Substitutions in a minibinder against a DUF4222 domain-containing protein

The target is a DUF4222 domain-containing protein from Gammaproteobacteria.

Target sequence: MKTRKDVFIEGDILASRHPGEANQPFCIHRVRFSNGKYAIIRAATGRCFIPGEMIQRQGNEWFYNHVKIRLLGFEYLDEKESARQFIECF

Starting binder sequence: SLLRRFLRQGFKNPREFLRMVKKYVKNPRSSESIIISAYWFLVFYSSGDASLFKEVLELYKKYPGKFKLSEENIDYFEEMLEDIEREERERRRQ

Backbone model:
Amino acid sequence: MKTRKDVFIEGDILASRHPGEANQPFCIHRVRFSNGKYAIIRAATGRCFIPGEMIQRQGNEWFYNHVKIRLLGFEYLDEKESARQFIECF
Amino acid sequence: SLLRRFLRQGFKNPREFLRMVKKYVKNPRSSESIIISAYWFLVFYSSGDASLFKEVLELYKKYPGKFKLSEENIDYFEEMLEDIEREERERRRQ
Repeated sequence: MKTRKDVFIEGDILASRHPGEANQPFCIHRVRFSNGKYAIIRAATGRCFIPGEMIQRQGNEWFYNHVKIRLLGFEYLDEKESARQFIECF
Repeated sequence: SLLRRFLRQGFKNPREFLRMVKKYVKNPRSSESIIISAYWFLVFYSSGDASLFKEVLELYKKYPGKFKLSEENIDYFEEMLEDIEREERERRRQ
């Protein structure tokens, strides 16, 4: 079923925000992937990723609009938990 | 306010921030939300220093009930450490 390498997945950025504290160097993003998973994703960028745009994962490589990026972290969650954590997490 | 103090320290001194988180996580009554928030900042502040990042990763592994990182995140961070180590070797050669 699954091959010996990781499945490629692609997701929509549903929402993004800066954390509530000023001058914080990362954005928080809620993402829905094509395989039905949701995620909270943090990245250190000059500005937040744009809702409606795409993020991709191939193995442990991550891409924003097909450009390789480095994440500060990610967490896969179901729909309800991702919505709750997007609002509550720092 | 504790989170705000952690943020302020992280902006000033990453090793001191790590020390503060190490002390805090040992408290059996430590706040889960503060610990989860602190680990994103630890990753951010340590990404330029392989030795520091290794200490951060070891801390996460030592307290799995506190940091609640998935195996996927740990795998990702272990590969990131390799990248950071490679970047450091590159800088030393230049």

All structures here are models, and every effect on binding is a computed estimate that no experiment has checked.

The first variant, S33->R + W40->L + E88->D, is favored by the calculation and becomes the incumbent. On binder helix 3, W40 lies against target R42, L72 and G73, whereas the smaller leucine rests on target F26 and R42 and may fit there more easily. Binder R33 reaches target F90, which the serine does not, and position 88 has no lasting contact either way. The gain cannot be assigned to one substitution.

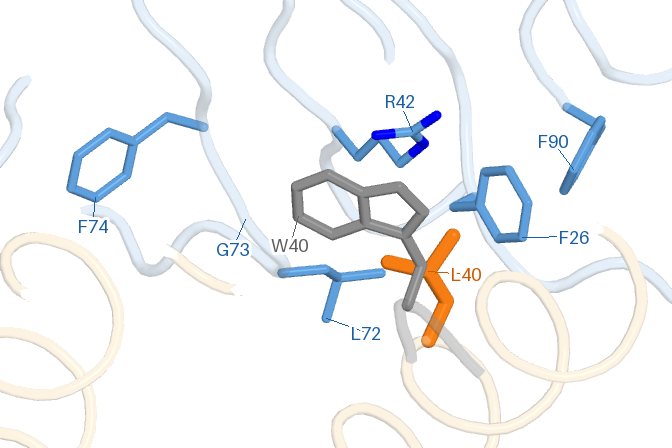
W40->L near target F26, R42, L72 and G73, with the old side chain gray, the new one orange and target residues blue. Throughout, dashed lines are the polar contacts of just the one model drawn; the discussion ignores those that don't recur across predictions.

S47->M + N73->V + F77->Y + E79->S is predicted to bind better and is carried forward. On binder helix 5, V73 gives up a hydrogen bond to the backbone of target F74 but still packs there, while Y77 adds one to the backbone of target L72, presumably through its hydroxyl. Binder M47 also meets L72, and S79 stays against target N60 without the glutamate's hydrogen bond. Closer engagement of L72 may outweigh the lost bonds.

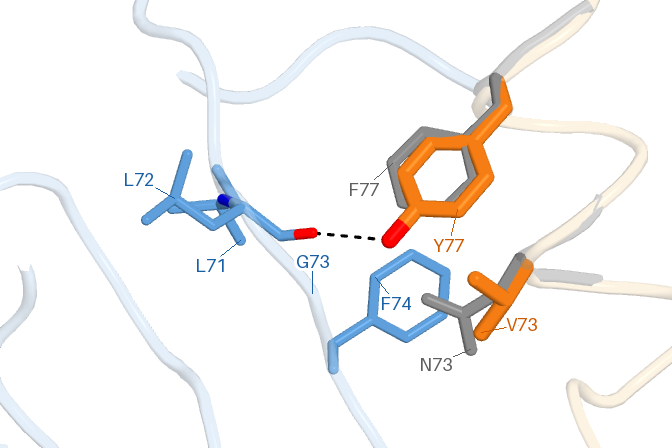
F77->Y and N73->V beside target L71, L72, G73 and F74.

R8->Y + E72->Q + Y76->L + Y77->M is strongly disfavored by the calculation. Binder Q72 loses the salt bridge to target R57. Binder Y76 touches target N60, W62, L71 and F74 and hydrogen-bonds to the L71 backbone, but leucine keeps only F74. Binder M77 lets go of target L72, while position 8 remains marginal. The binder shifts, probably because helix 5 has lost so much of its hold.

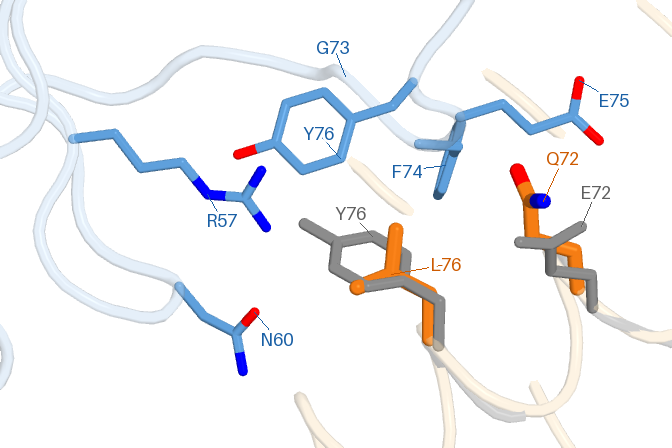
Y76->L and E72->Q near target R57, N60 and F74, with the old binder laid onto the new pose.

The calculation favors I36->A + Y39->A + F41->L + R93->N, making it the incumbent. Of these positions, only 41 on helix 3 steadily touches the target, where leucine keeps P25 and drops Q24. Elsewhere, binder L3 gains target A22 and binder M47 slips off target L72. These small changes do not explain the improvement.

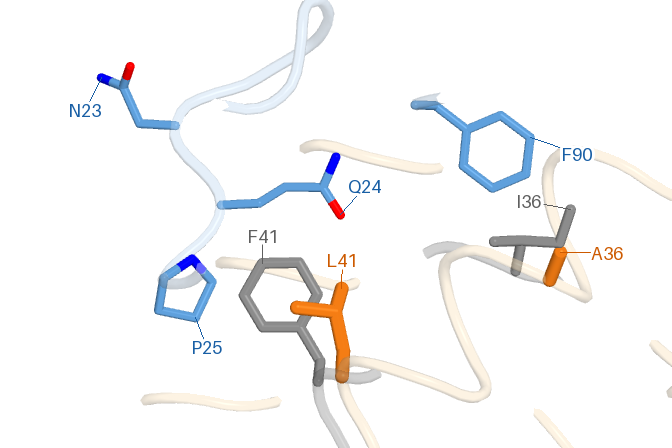
F41->L and I36->A with target Q24, P25 and F90.

R4->I + A36->L + Y76->L is predicted to be very harmful. Binder positions 4 and 36 have little or no contact before or after. Binder L76 retains target N60 and F74 but loses W62, L71 and the backbone hydrogen bond, and the pose moves. The missing tyrosine is the likeliest cause, since leucine has neither its reach nor its hydroxyl.

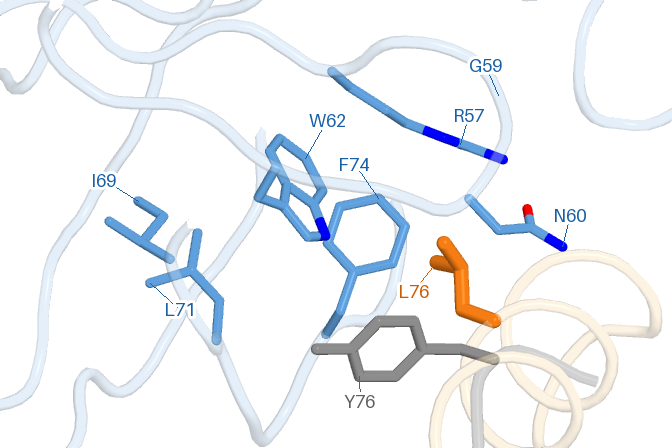
Y76->L among target N60, W62, L71 and F74.

With V73->I + Y76->H + D83->Y, the design is predicted to bind much worse. Binder H76 preserves the hydrogen bond to the target L71 backbone and the contact with F74, yet no longer packs against N60, W62 or L71, suggesting that the bond alone is insufficient. Binder Y83 also trades a salt bridge with target K68 for contact with R70, while binder I73 stays on target F74.

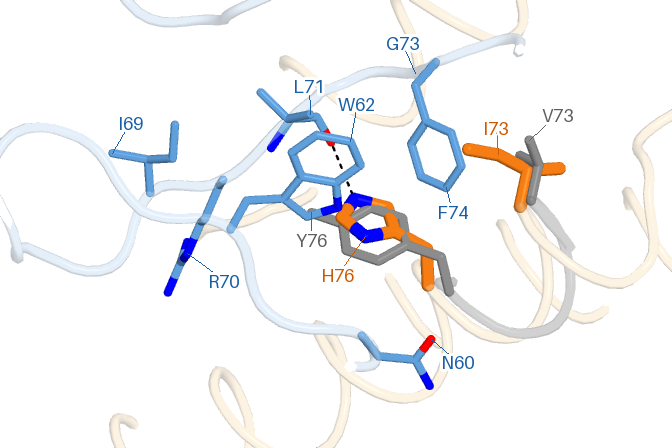
Y76->H and V73->I near target N60, W62, L71 and F74.

L40->F + Y76->F + S79->D + M80->K is heavily disfavored by the calculation. Lacking the hydroxyl, binder F76 loses the backbone hydrogen bond along with target N60 and W62. Binder K80 bonds to the target L71 backbone instead, but brings a positive charge close to target R70. Binder F40 keeps the leucine's partners, and D79 hydrogen-bonds to target N60. The pose shifts, and both the missing hydroxyl and charge repulsion may contribute.

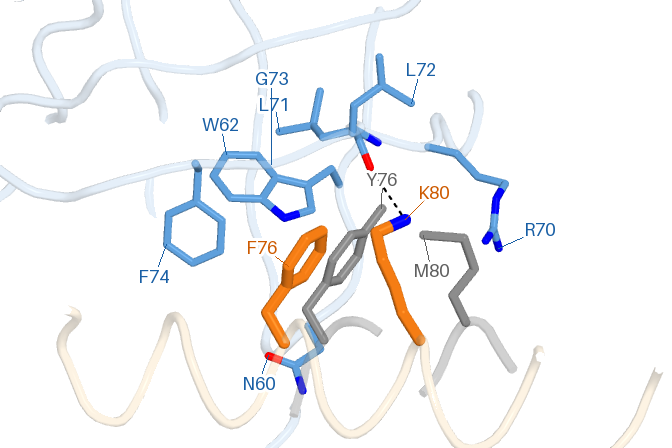
Y76->F and M80->K with target W62, R70, L71 and F74.

A36->V + S37->D + V73->I + D75->L is predicted to be harmful. Binder L75 cannot make the aspartate's hydrogen bond to target N60, and binder D37 sets a charge against the target F90 ring, either of which could be costly. Binder I73 adds target G73 and V36 stays out of contact. Target L72 gains binder M47 but loses binder L40.

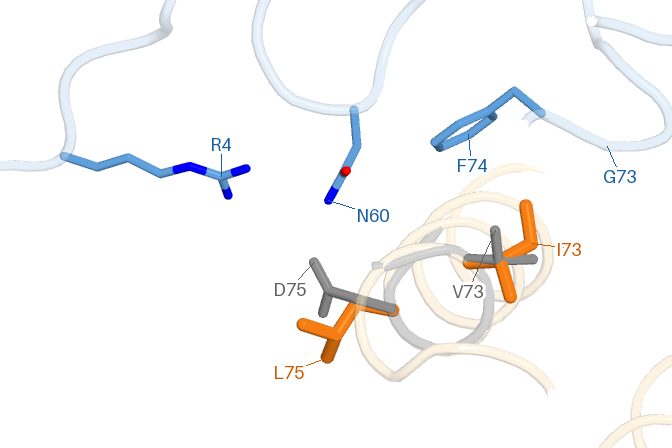
V73->I and D75->L beside target N60, G73 and F74.

The calculation strongly disfavors L40->K + V43->F + D75->E + E87->Q. Binder L40 sits against target F26, R42 and L72, a largely nonpolar site with a positive charge that plausibly repels lysine. In the shifted pose, binder K40 and F43 only graze the target. Binder E75 gains a salt bridge to target R4, while binder Q87 reduces the one with target R70 to a hydrogen bond.

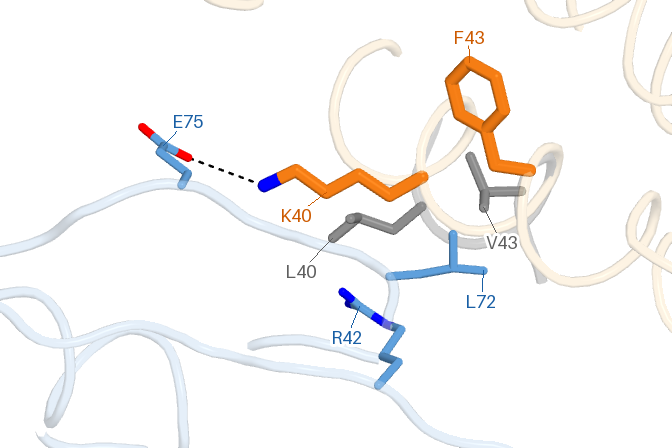
L40->K and V43->F near target R42, L72 and E75, with the old binder laid onto the new pose.

L7->V + F44->L + M47->Q is predicted to be helpful and takes over as the incumbent. On binder helix 1, position 7 moves from target N23 to Q24 and P25, and binder L3 and R4 gain contacts along the same loop. On helix 3, L44 keeps target P25 and L72 while releasing A44, and binder Q47 turns a glancing contact into a hydrogen bond with target R70. The smaller side chains may let helix 1 settle closer.

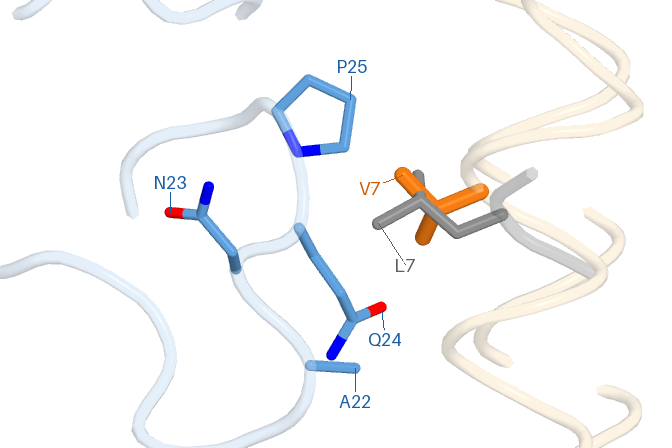
L7->V beside target A22, N23, Q24 and P25.

L3->Y + R33->Q + Q47->N is predicted to bind far worse. The bulkier binder Y3 keeps target Q24 but loses E21 and A22, and neutral Q33 on the binder forfeits the salt bridge to target E21. Binder R4, V7 and S37 also lose contacts with this loop. Since binder N47 still hydrogen-bonds to target R70, the looser hold on the loop is the more likely cause.

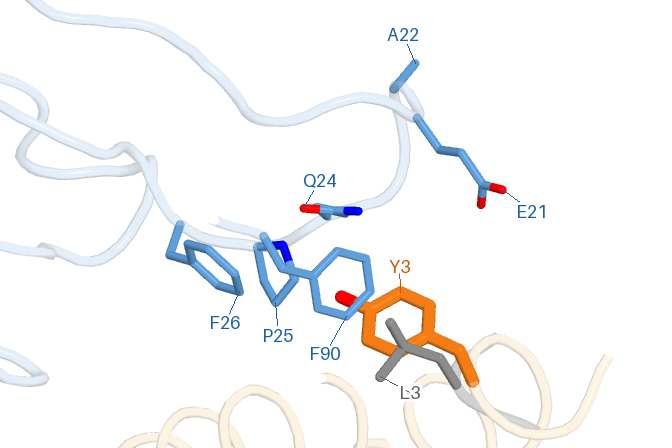
L3->Y near target E21, A22 and Q24.

Q47->D + E72->Q + M80->P is predicted to be severely harmful. The model cannot place this binder reliably, so no new contacts can be read. On chemical grounds, proline probably disrupts helix 5 where binder M80 meets target R70, and glutamine cannot keep the salt bridge from binder E72 to target R57.

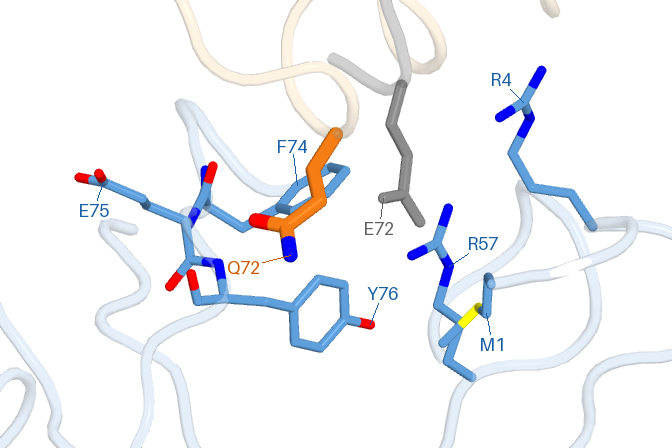
E72->Q near target R57, F74 and Y76, with the variant laid onto the earlier design's pose.

The calculation disfavors V7->Q + Y77->Q + E87->F. Binder Q77 only brushes target L72, losing the tyrosine's packing and backbone hydrogen bond. Binder F87 gives up the salt bridge to target R70 and finds no replacement, and binder Q7 keeps target P25 but not Q24. Any of these losses could matter.

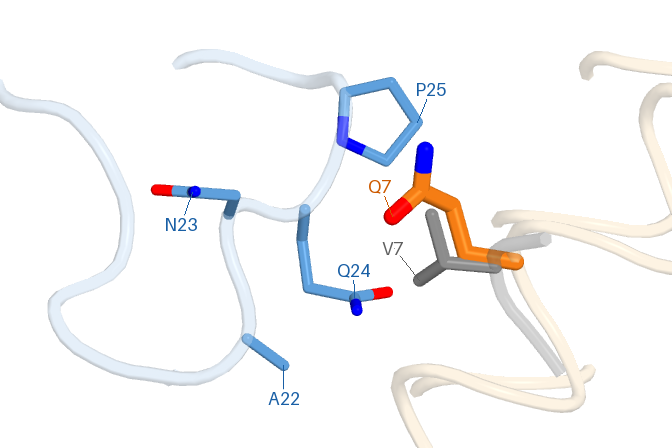
V7->Q with target N23, Q24 and P25.

A36->S + L40->S + L44->G + M80->I is predicted to bind much worse. The helix 3 substitutions strip away nonpolar packing against target F90, F26, R42, P25 and L72, and glycine may also weaken the helix. Binder I80 still touches target R70, but the pose changes and binder L3 leaves its loop. Helix 3 appears to need hydrophobic bulk on this face.

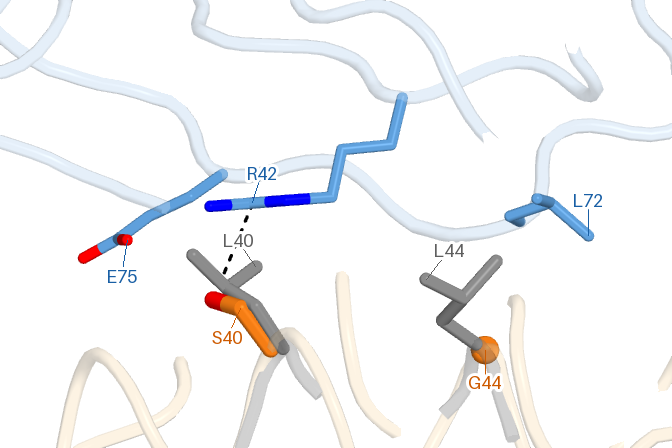
L40->S and L44->G near target R42, L72 and E75, with the old binder laid onto the new pose.

S37->Q + L44->M + E87->W is sharply disfavored by the calculation. Binder Q37 hydrogen-bonds to target Q85 in place of Q24, and binder M44 moves from target P25 to F26 and R42 while keeping L72. Binder W87 touches target R70 without a salt bridge. The longer side chains may push the binder into its altered pose, in which L3 loses target E21, A22 and Q24.

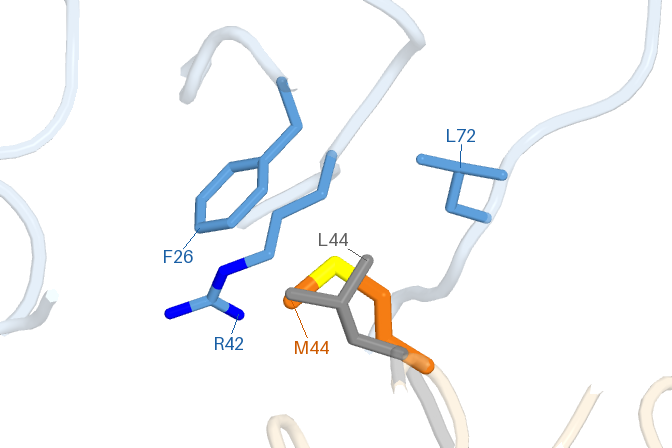
L44->M near target F26, R42 and L72, with the old binder laid onto the new pose.

L3->M + R33->Y + A36->L is predicted to be harmless but no real gain, so the incumbent stays. Binder Y33 replaces the salt bridge with hydrogen bonds to target E21 and Q24 and still lies on F90. Binder M3 keeps target A22 and Q24, and binder L36 keeps target F90. The loop seems to accept different chemistry provided it remains engaged.

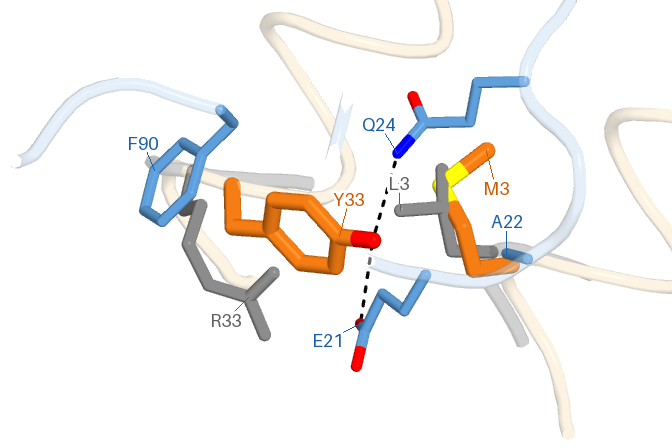
R33->Y and L3->M beside target E21, A22, Q24 and F90.

With R33->S + L41->K + M80->N, the design is predicted to bind far worse. Binder S33 reaches neither target E21 nor F90, and binder K41 leaves target P25 for F90. Binder N80 remains against target R70, though with less nonpolar surface to offer. The binder moves and its L3 disengages, again suggesting that the target loop helps fix the pose.

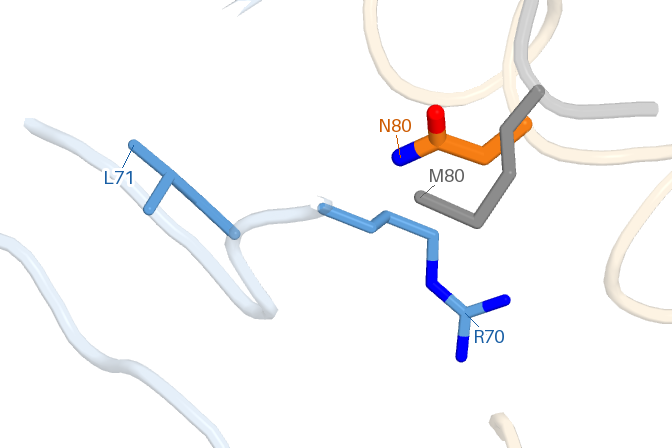
M80->N next to target R70 and L71.

L40->E + L44->W + D83->Q is predicted to be very harmful. Binder E40 forms a salt bridge with target R42 but loses F26, and binder W44 spreads onto target F26, A44, T45 and G46 while leaving L72. Binder Q83 exchanges its salt bridge to target K68 for hydrogen bonds. The new contacts apparently cannot make up for a displaced pose that pulls binder L3 off the loop.

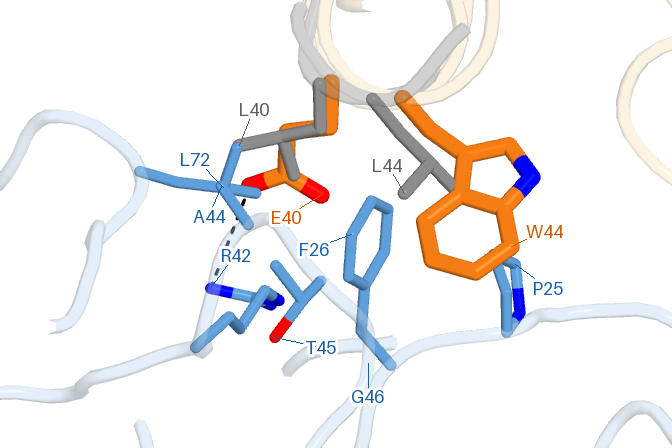
L44->W and L40->E among target P25, F26, R42, A44 and L72.

Q9->I + G48->S + I74->L + E82->K is predicted to bind about as well as the incumbent and is not adopted. None of these binder positions holds a contact with the target before or after, which fits the neutral result.

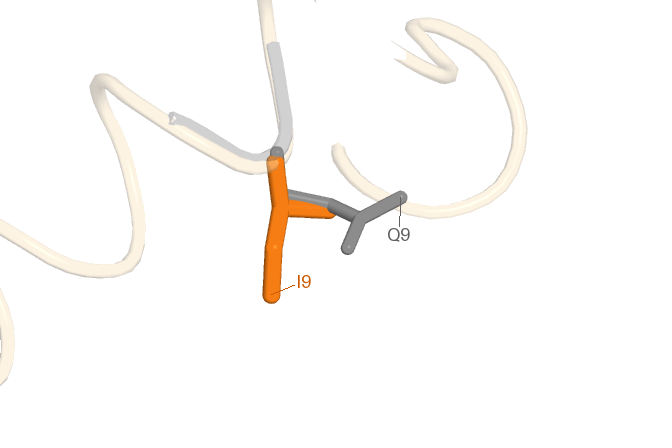
Q9->I, with no target residue close enough to be drawn.

The best design overall is the incumbent established by L7->V + F44->L + M47->Q, and it is predicted to bind far better than the start. It also carries S33->R, I36->A, Y39->A, W40->L, F41->L, N73->V, F77->Y, E79->S, E88->D and R93->N.

Final binder sequence: SLLRRFVRQGFKNPREFLRMVKKYVKNPRSSERIIASAALLLVLYSQGDASLFKEVLELYKKYPGKFKLSEEVIDYYESMLEDIEREDRERRNQ

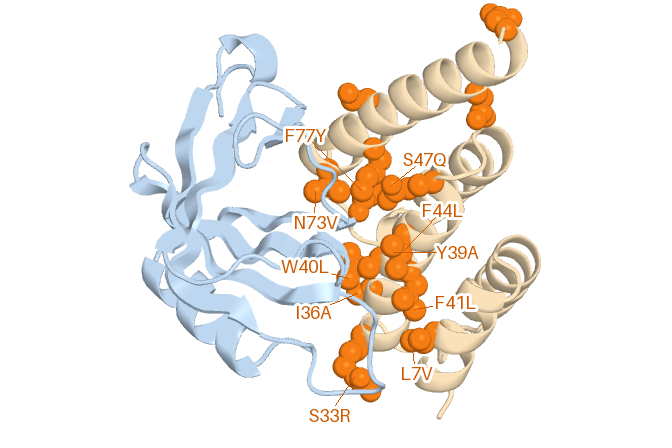
The whole final complex, with the target pale blue, the binder pale orange and side chains that differ from the start as orange spheres.

The predictions favor a binder that covers target L71 through F74 while holding the target loop from E21 to P25, although each positional preference is inferred from grouped substitutions. On binder helix 5, they favor tyrosines at 76 and 77, which combine ring packing with hydrogen bonds to the target backbone. Every variant replacing binder Y76, whether with leucine, histidine or phenylalanine, is strongly disfavored. Around these, the preferred binder has nonpolar V73 and M80, with acidic E72, D83 and E87 facing target R57, K68 and R70, respectively.

On binder helix 3, the predictions favor medium-sized hydrophobic side chains, with leucines at 40, 41 and 44 over target P25, F26, R42 and L72, and a hydrogen-bonding glutamine at 47 toward target R70. For the target loop, they favor leucine or methionine at binder position 3, valine at 7, serine at 37, and arginine or tyrosine at 33 to span target E21 and F90. They argue against charged or very small residues in place of the helix 3 leucines, tryptophan at 44, and lysine or proline at 80. Added contacts deserve caution when they come with a shifted pose, since every such variant is predicted to bind much worse.